Side-chain changes in a nanobody against a phage tail assembly chaperone

The target was a tail assembly chaperone protein from an uncultured Caudovirales phage, and the starting design was a nanobody of 118 residues. All structures and binding changes described here came from a model's predictions for each variant, and none was measured. Residues are numbered sequentially along each chain, without an antibody numbering scheme.

Target sequence: MAIVYLEDGRLADQFVMGSEPYVLSDSLVMQPEDYALLTPEAIAAMKQARYDNWYAFITAPRPDPLPEDVSAGLPSEESSVVEV

Starting design: QVQLVESGGGLVQPGGSLRLSCVASGFTSSFYLDNWFRQAPGKEREFVAGVFNIGNITYYADSVKGRFTVSRDDAKNTVYLQMNSLKPEDTGVYYCKRVDFSRGLSLWGQGTQVTVSS

Predicted complex (target, then binder):
Amino acid sequence: MAIVYLEDGRLADQFVMGSEPYVLSDSLVMQPEDYALLTPEAIAAMKQARYDNWYAFITAPRPDPLPEDVSAGLPSEESSVVEV
Amino acid sequence: QVQLVESGGGLVQPGGSLRLSCVASGFTSSFYLDNWFRQAPGKEREFVAGVFNIGNITYYADSVKGRFTVSRDDAKNTVYLQMNSLKPEDTGVYYCKRVDFSRGLSLWGQGTQVTVSS
Repeated sequence: MAIVYLEDGRLADQFVMGSEPYVLSDSLVMQPEDYALLTPEAIAAMKQARYDNWYAFITAPRPDPLPEDVSAGLPSEESSVVEV
Repeated sequence: QVQLVESGGGLVQPGGSLRLSCVASGFTSSFYLDNWFRQAPGKEREFVAGVFNIGNITYYADSVKGRFTVSRDDAKNTVYLQMNSLKPEDTGVYYCKRVDFSRGLSLWGQGTQVTVSS
């Protein structure tokens, strides 16, 4: 778990959740003032919801192999840190 | 085309109740927070209450705990603020704000006036 600040002032709360082979690395991204309003319980629930959604997607049967954005493996770098 | 529209404001006597609504349209994010804020004349906008779109996780400013309840109706894509035991200091324009916490983007509604006066 690592808190970083992006160049535009947004906060990224970086987290890793799960165990092999189902490990998610993701971030909660928002303005610092919005993050400061959250309870620890809310933050934990938000991370768990992100994990559960990801897990459900990667373990679901796929009826058709169409191009798809995200949901394979790790979440995108864009939600973590701005490395401008 | 992405919009938040507040409604339900009005004039009410101290001790009364009011329910505000915030209807979202055109929004497609899977993970977001819906927060209520208010602004009295001559004051800065202040947080009132918020709710996470998954589950029943809510959080409140100390000044409204026990009097206000935030809730959601997913079928109507609507967030509510039930305000009970209203006081003159609750007077202000109430805004809803939706925060997409994947990208950190947010959207404000236009506001609805609440006036608590005799």

The nanobody lay across a helix and a strand of the target. Its CDR1 and CDR2 loops covered the helical face running from target A42 to N53 and reached the nearby loop residue L38, while framework residues F37 and F47 rested on target L37. CDR3 made backbone hydrogen bonds with target V29 and R10, hydrogen bonds with R50 and a salt bridge with D34. Each mutant was compared with the parent sequence, meaning the best design up to that point.

The first mutant carried G104A in CDR3, where the glycine formed a backbone-to-backbone hydrogen bond with target V29. It was predicted to bind far more weakly, and the model could not place it with confidence. Glycine can approach a strand closely and adopt backbone angles that other residues resist, so even a methyl group may have disturbed the pairing.

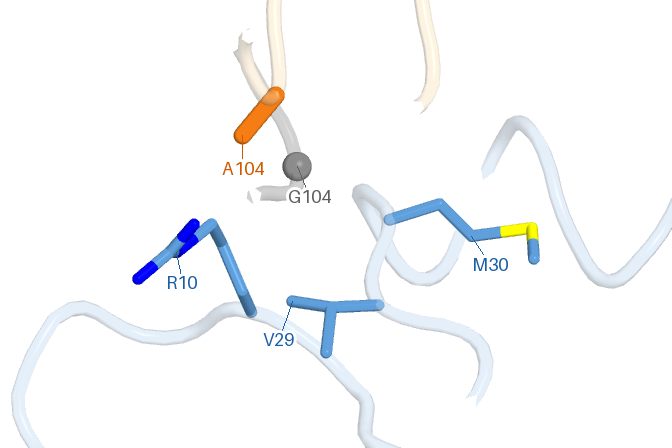
G104A near target R10, V29 and M30, with the old side chain in gray, the new one in orange and target residues in blue, as in the other close-ups. These views use one predicted model apiece and draw its polar contacts as dashes; the text goes by what most predictions agree on, which may be fewer bonds.

The next mutant combined Y59R in CDR2 with S102L in CDR3. The tyrosine had rested on target L38, and the serine had hydrogen-bonded to target R50. Predicted binding was much weaker, with no reliable pose. Arginine brought charge to a nonpolar patch and leucine lacked the serine's hydroxyl, but either change or both could have been responsible.

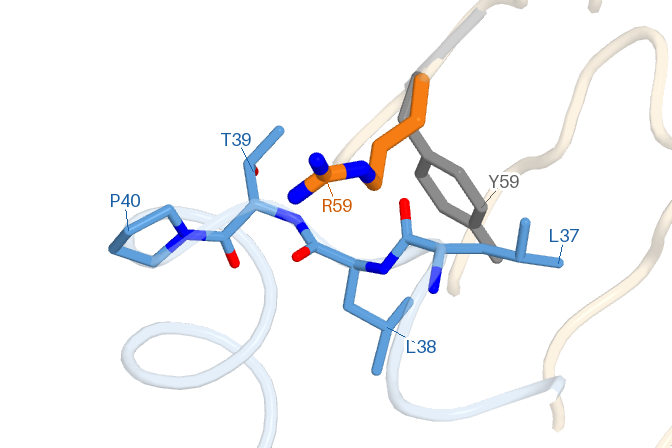
Y59R, laid onto the parent's pose, beside target L37, L38, T39 and P40.

L33F changed a CDR1 leucine that lay against target L38 and M46. This mutant was predicted to bind much more weakly and had no dependable placement. Phenylalanine is also hydrophobic, so the likely difficulty was fitting a broad, rigid ring into the space that leucine had occupied.

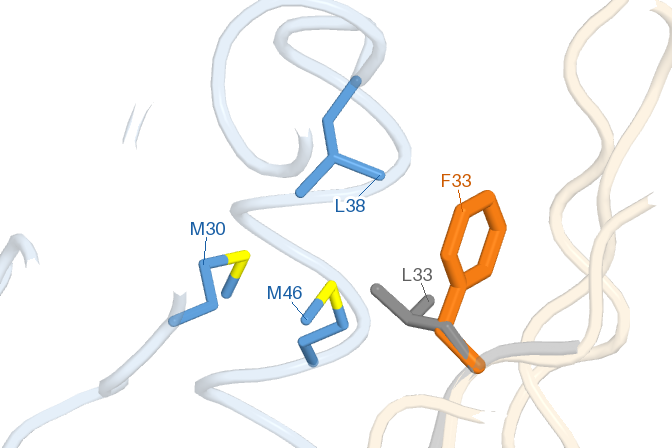
L33F, overlaid on the parent's pose, with target M30, L38 and M46.

F101Y added a hydroxyl to a CDR3 ring that touched target L28, M30 and M46. The backbone of this residue also hydrogen-bonded to target V29 and R50. The mutant was predicted to bind far more weakly, and its position on the target was uncertain. Burying a hydroxyl without a partner is costly, and these nonpolar neighbors probably offered neither a partner nor spare room.

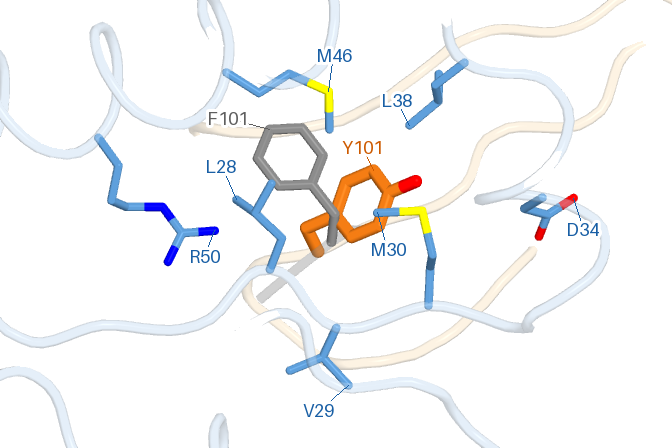
F101Y, laid onto the parent's pose, among target L28, V29, M30, M46 and R50.

G104D replaced the glycine paired with target V29 by an aspartate. The model predicted much weaker binding and gave no trustworthy pose. Although target R10 was close enough to suggest a favorable charge pairing, any such benefit was probably outweighed by adding a side chain at this position.

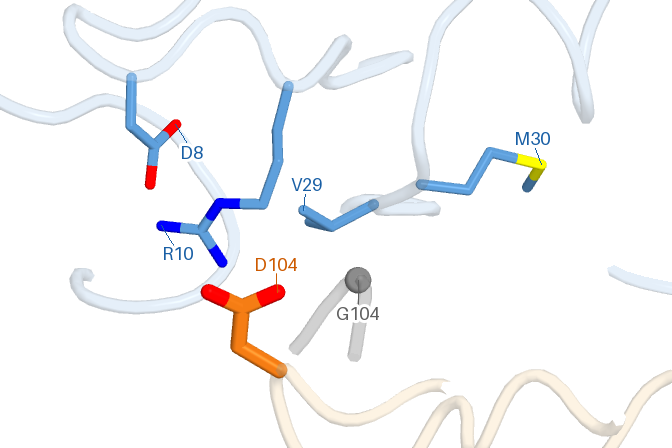
G104D, overlaid on the parent's pose, near target D8, R10, V29 and M30.

I54A in CDR2 and R103M in CDR3 came together. The isoleucine had touched target A49, and the arginine had hydrogen-bonded through its backbone to target R10. This mutant was predicted to bind far more tightly and became the parent sequence. A54 had no consistent contact with the target, while M103 kept the backbone bond, so the contacts did not explain the gain. Removing a positive charge near R10 may have relieved repulsion, but neither change was tested alone.

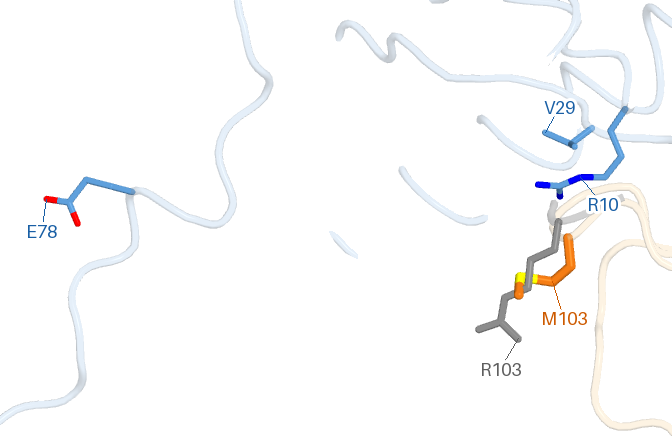
R103M with target R10, V29 and E78.

F52I changed a CDR2 phenylalanine lying on target A45, M46 and A49. The mutant was predicted to bind more tightly, and the change was carried forward. I52 touched A42, A45 and M46, shifting the contact toward the start of the helix, while binder I57 lost its contact with A45. Alanines leave a helix surface shallow and nonpolar, and a compact branched side chain may have settled there more easily than a ring.

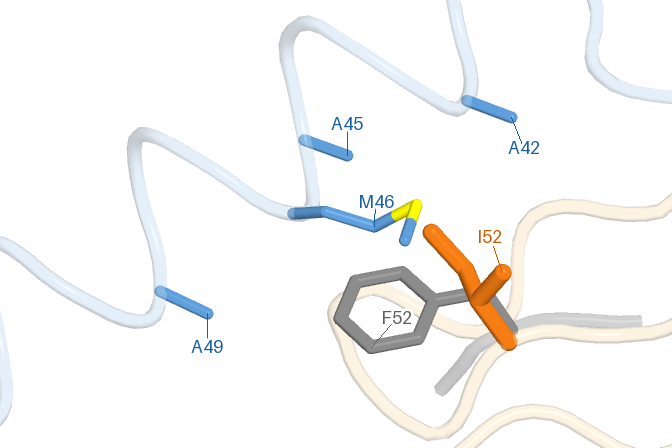
F52I against target A42, A45, M46 and A49.

L33D put an aspartate in place of the leucine touching target L38 and M46. Much weaker binding was predicted, and no convincing pose emerged. Aspartate is close to leucine in shape, but its charge would have had to give up water beside hydrophobic residues, a likely reason for the loss.

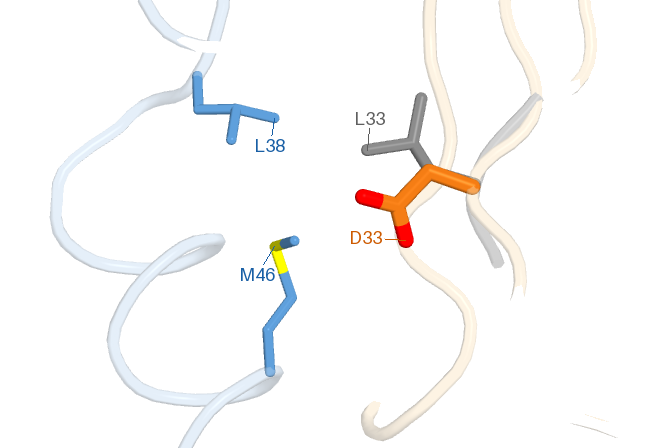
L33D, laid onto the parent's pose, beside target L38 and M46.

F31E altered a CDR1 ring that rested on target A49, R50 and N53. This mutant was predicted to bind about as tightly as the parent sequence, which was retained. E31 lay against R50 and formed a salt bridge with it, but no longer touched A49 or N53. Binder S102 also lost its hydrogen bond to R50, and binder I52 lost contact with target A45. The new salt bridge seems only to have offset what was given up.

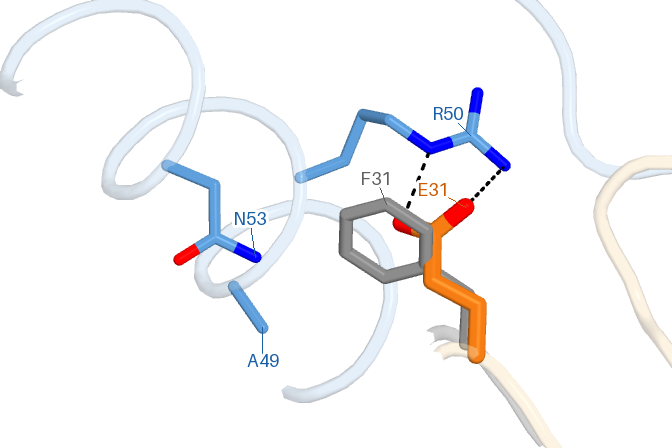
F31E with target A49, R50 and N53.

K97Y and G104W were made together in CDR3, where the lysine had formed a salt bridge with target D34 and the glycine had paired with target V29. The mutant was predicted to bind far more weakly and could not be positioned reliably. The earlier changes at 104 made tryptophan a plausible cause by itself, so the value of the salt bridge remained unresolved.

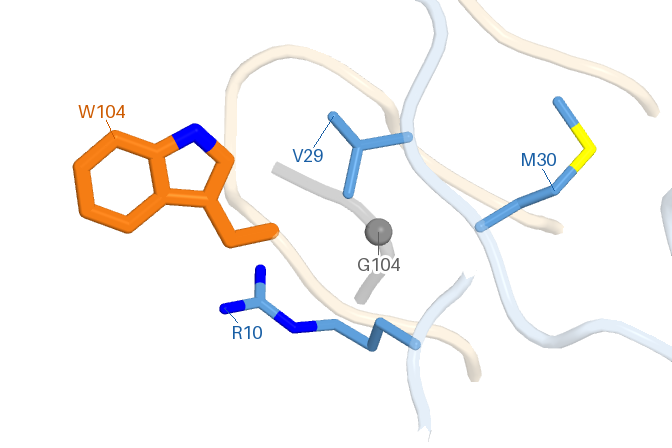
G104W, overlaid on the parent's pose, near target R10, V29 and M30.

F101V shortened the CDR3 side chain that, in the current parent sequence, touched target L28 and M46 while its backbone bonded to V29 and R50. Tighter binding was predicted, and this mutant became the parent sequence. V101 kept both backbone interactions and touched M30 and M46, giving up L28. Valine favors an extended backbone and remains nonpolar, so it may have supported the strand pairing while fitting more comfortably against the methionines.

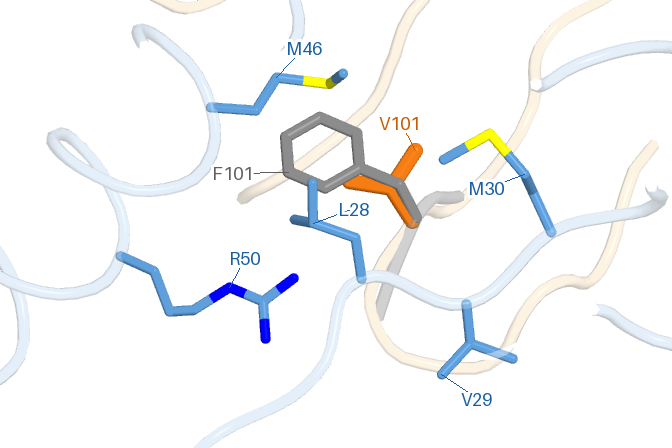
F101V among target L28, V29, M30, M46 and R50.

G104M placed a long, flexible side chain on the residue whose backbone paired with target V29. The mutant was predicted to bind much more weakly. M104 touched target R10 and V29, and binder F31 and L33 gained contact with target M46. However, both 104 and 101 lost their backbone bonds to V29, V101 left target M30, and F31 left target N53. A side chain at 104 apparently pushed CDR3 off the strand, a loss that the added contacts did not repay.

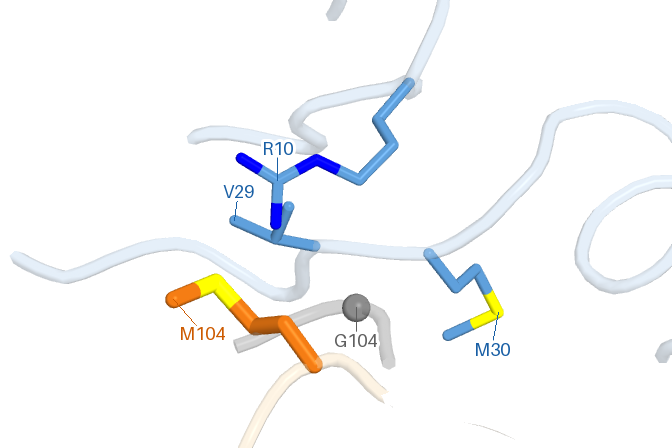
G104M beside target R10, V29 and M30.

L33M in CDR1 was paired with D100F in CDR3. The leucine now touched only target L38, and the aspartate just grazed target V29. Predicted binding fell sharply. M33 reached target D34 as well as L38, F100 still made only marginal contact with V29, and binder V101 lost its backbone bond to target R50. A shift in CDR3 may have mattered, although it could not be assigned to either change.

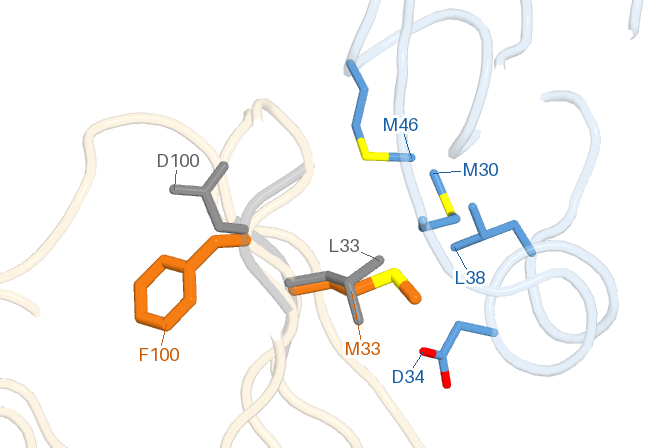
The L33M and D100F mutant, with target M30, D34, L38 and M46.

V101Q changed the valine that lay against target M30 and M46 and bonded through its backbone to V29 and R50. This mutant was predicted to bind far more weakly. Q101 preserved the backbone bonds and the M46 contact but lost M30. Together with the tyrosine result, this suggested that a polar group was poorly tolerated in this hydrophobic site, even with the backbone bonds intact.

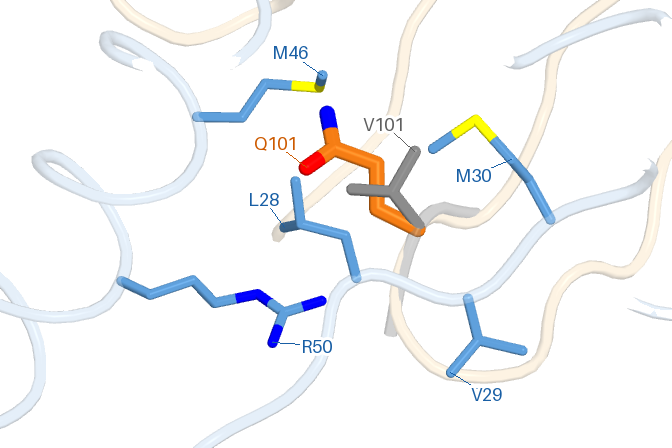
V101Q among target L28, V29, M30, M46 and R50.

L33Y substituted tyrosine for the leucine resting on target L38. The prediction was for much weaker binding, without a well-defined pose. As with phenylalanine, the ring was probably too bulky, and its hydroxyl added polarity to a largely nonpolar site.

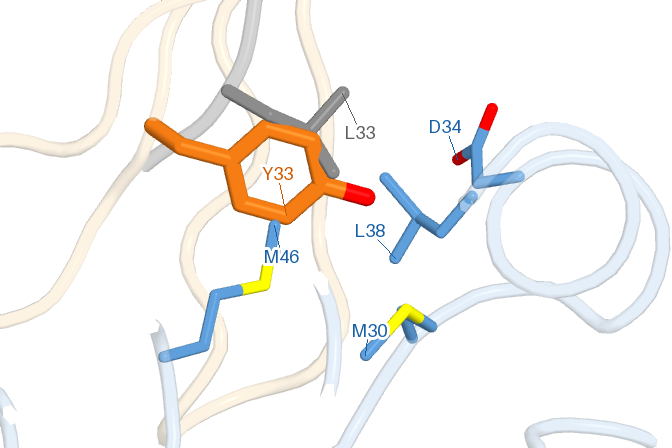
L33Y near target M30, D34, L38 and M46.

F31A and L33T reduced two CDR1 side chains, the ring on target A49, R50 and N53 and the leucine on target L38. The mutant was predicted to bind more weakly. A31 made no lasting contact, T33 touched target M46 in place of L38, and binder Y59 lost a contact with target A42. Reduced hydrophobic coverage was a likely cause, though the share of each change was unknown.

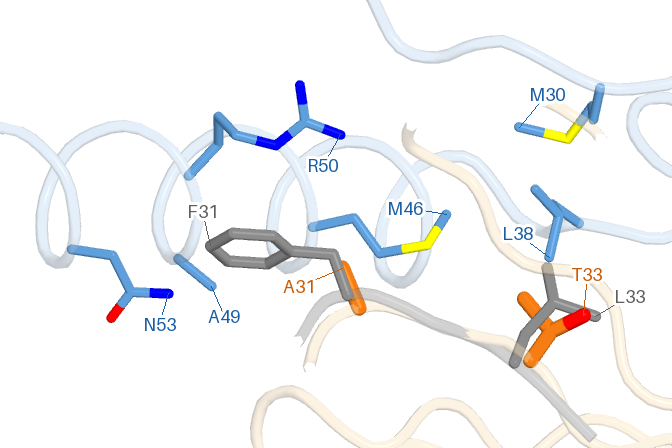
F31A and L33T with target M30, L38, M46, A49, R50 and N53.

I52E introduced glutamate where the CDR2 isoleucine touched target A42 and M46. This mutant was predicted to bind far more weakly, and the model found no secure placement. Unlike glutamate at 31, which could pair with target R50, this one would have faced nonpolar residues that could not compensate its charge.

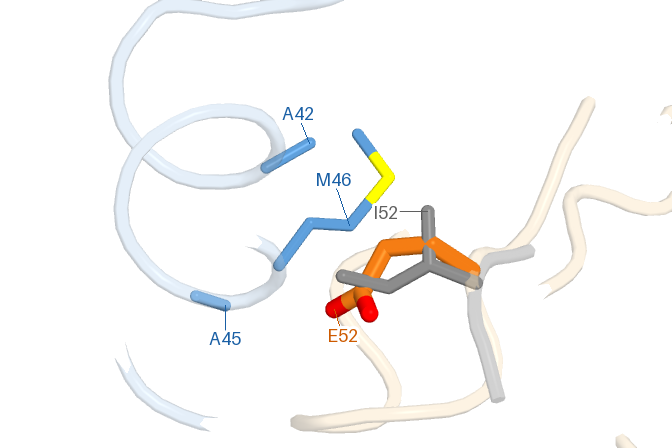
I52E, laid onto the parent's pose, against target A42, A45 and M46.

The best design overall carried F52I, I54A, F101V and R103M. It was predicted to bind far more tightly than the starting design, with a confidently modelled interface.

Final design: QVQLVESGGGLVQPGGSLRLSCVASGFTSSFYLDNWFRQAPGKEREFVAGVINAGNITYYADSVKGRFTVSRDDAKNTVYLQMNSLKPEDTGVYYCKRVDVSMGLSLWGQGTQVTVSS

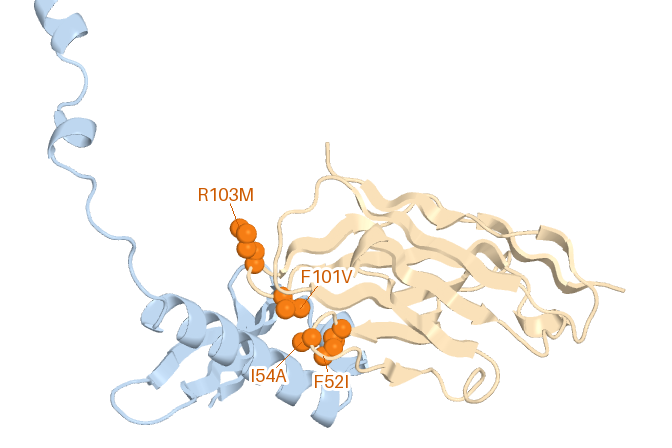
The whole final complex, with the target in pale blue, the binder in pale orange and the side chains that differ from the start as orange spheres.

Taken together, the predictions favored a CDR3 backbone paired with target V29, with glycine at binder position 104 and a compact nonpolar residue at 101 against target M30 and M46. They favored isoleucine at 52 on target A42 and M46, and leucine at 33 on target L38. Position 31 accepted either phenylalanine on the helix or glutamate paired with target R50. Alanine at 54 and methionine at 103 were favored as a pair. Binder F37, F47, I57 and Y59 covered the patch formed by target L37, L38 and A42, while K97 and S102 bonded to target D34 and R50, but none of these binder residues was tested alone.

The changes to avoid, according to the predictions, were any of the tested side chains at 104, aromatic rings or negative charge at 33, negative charge at 52 and polar groups at 101. On this target, closely fitting nonpolar side chains and undisturbed backbone pairing appeared to count for more than added bulk.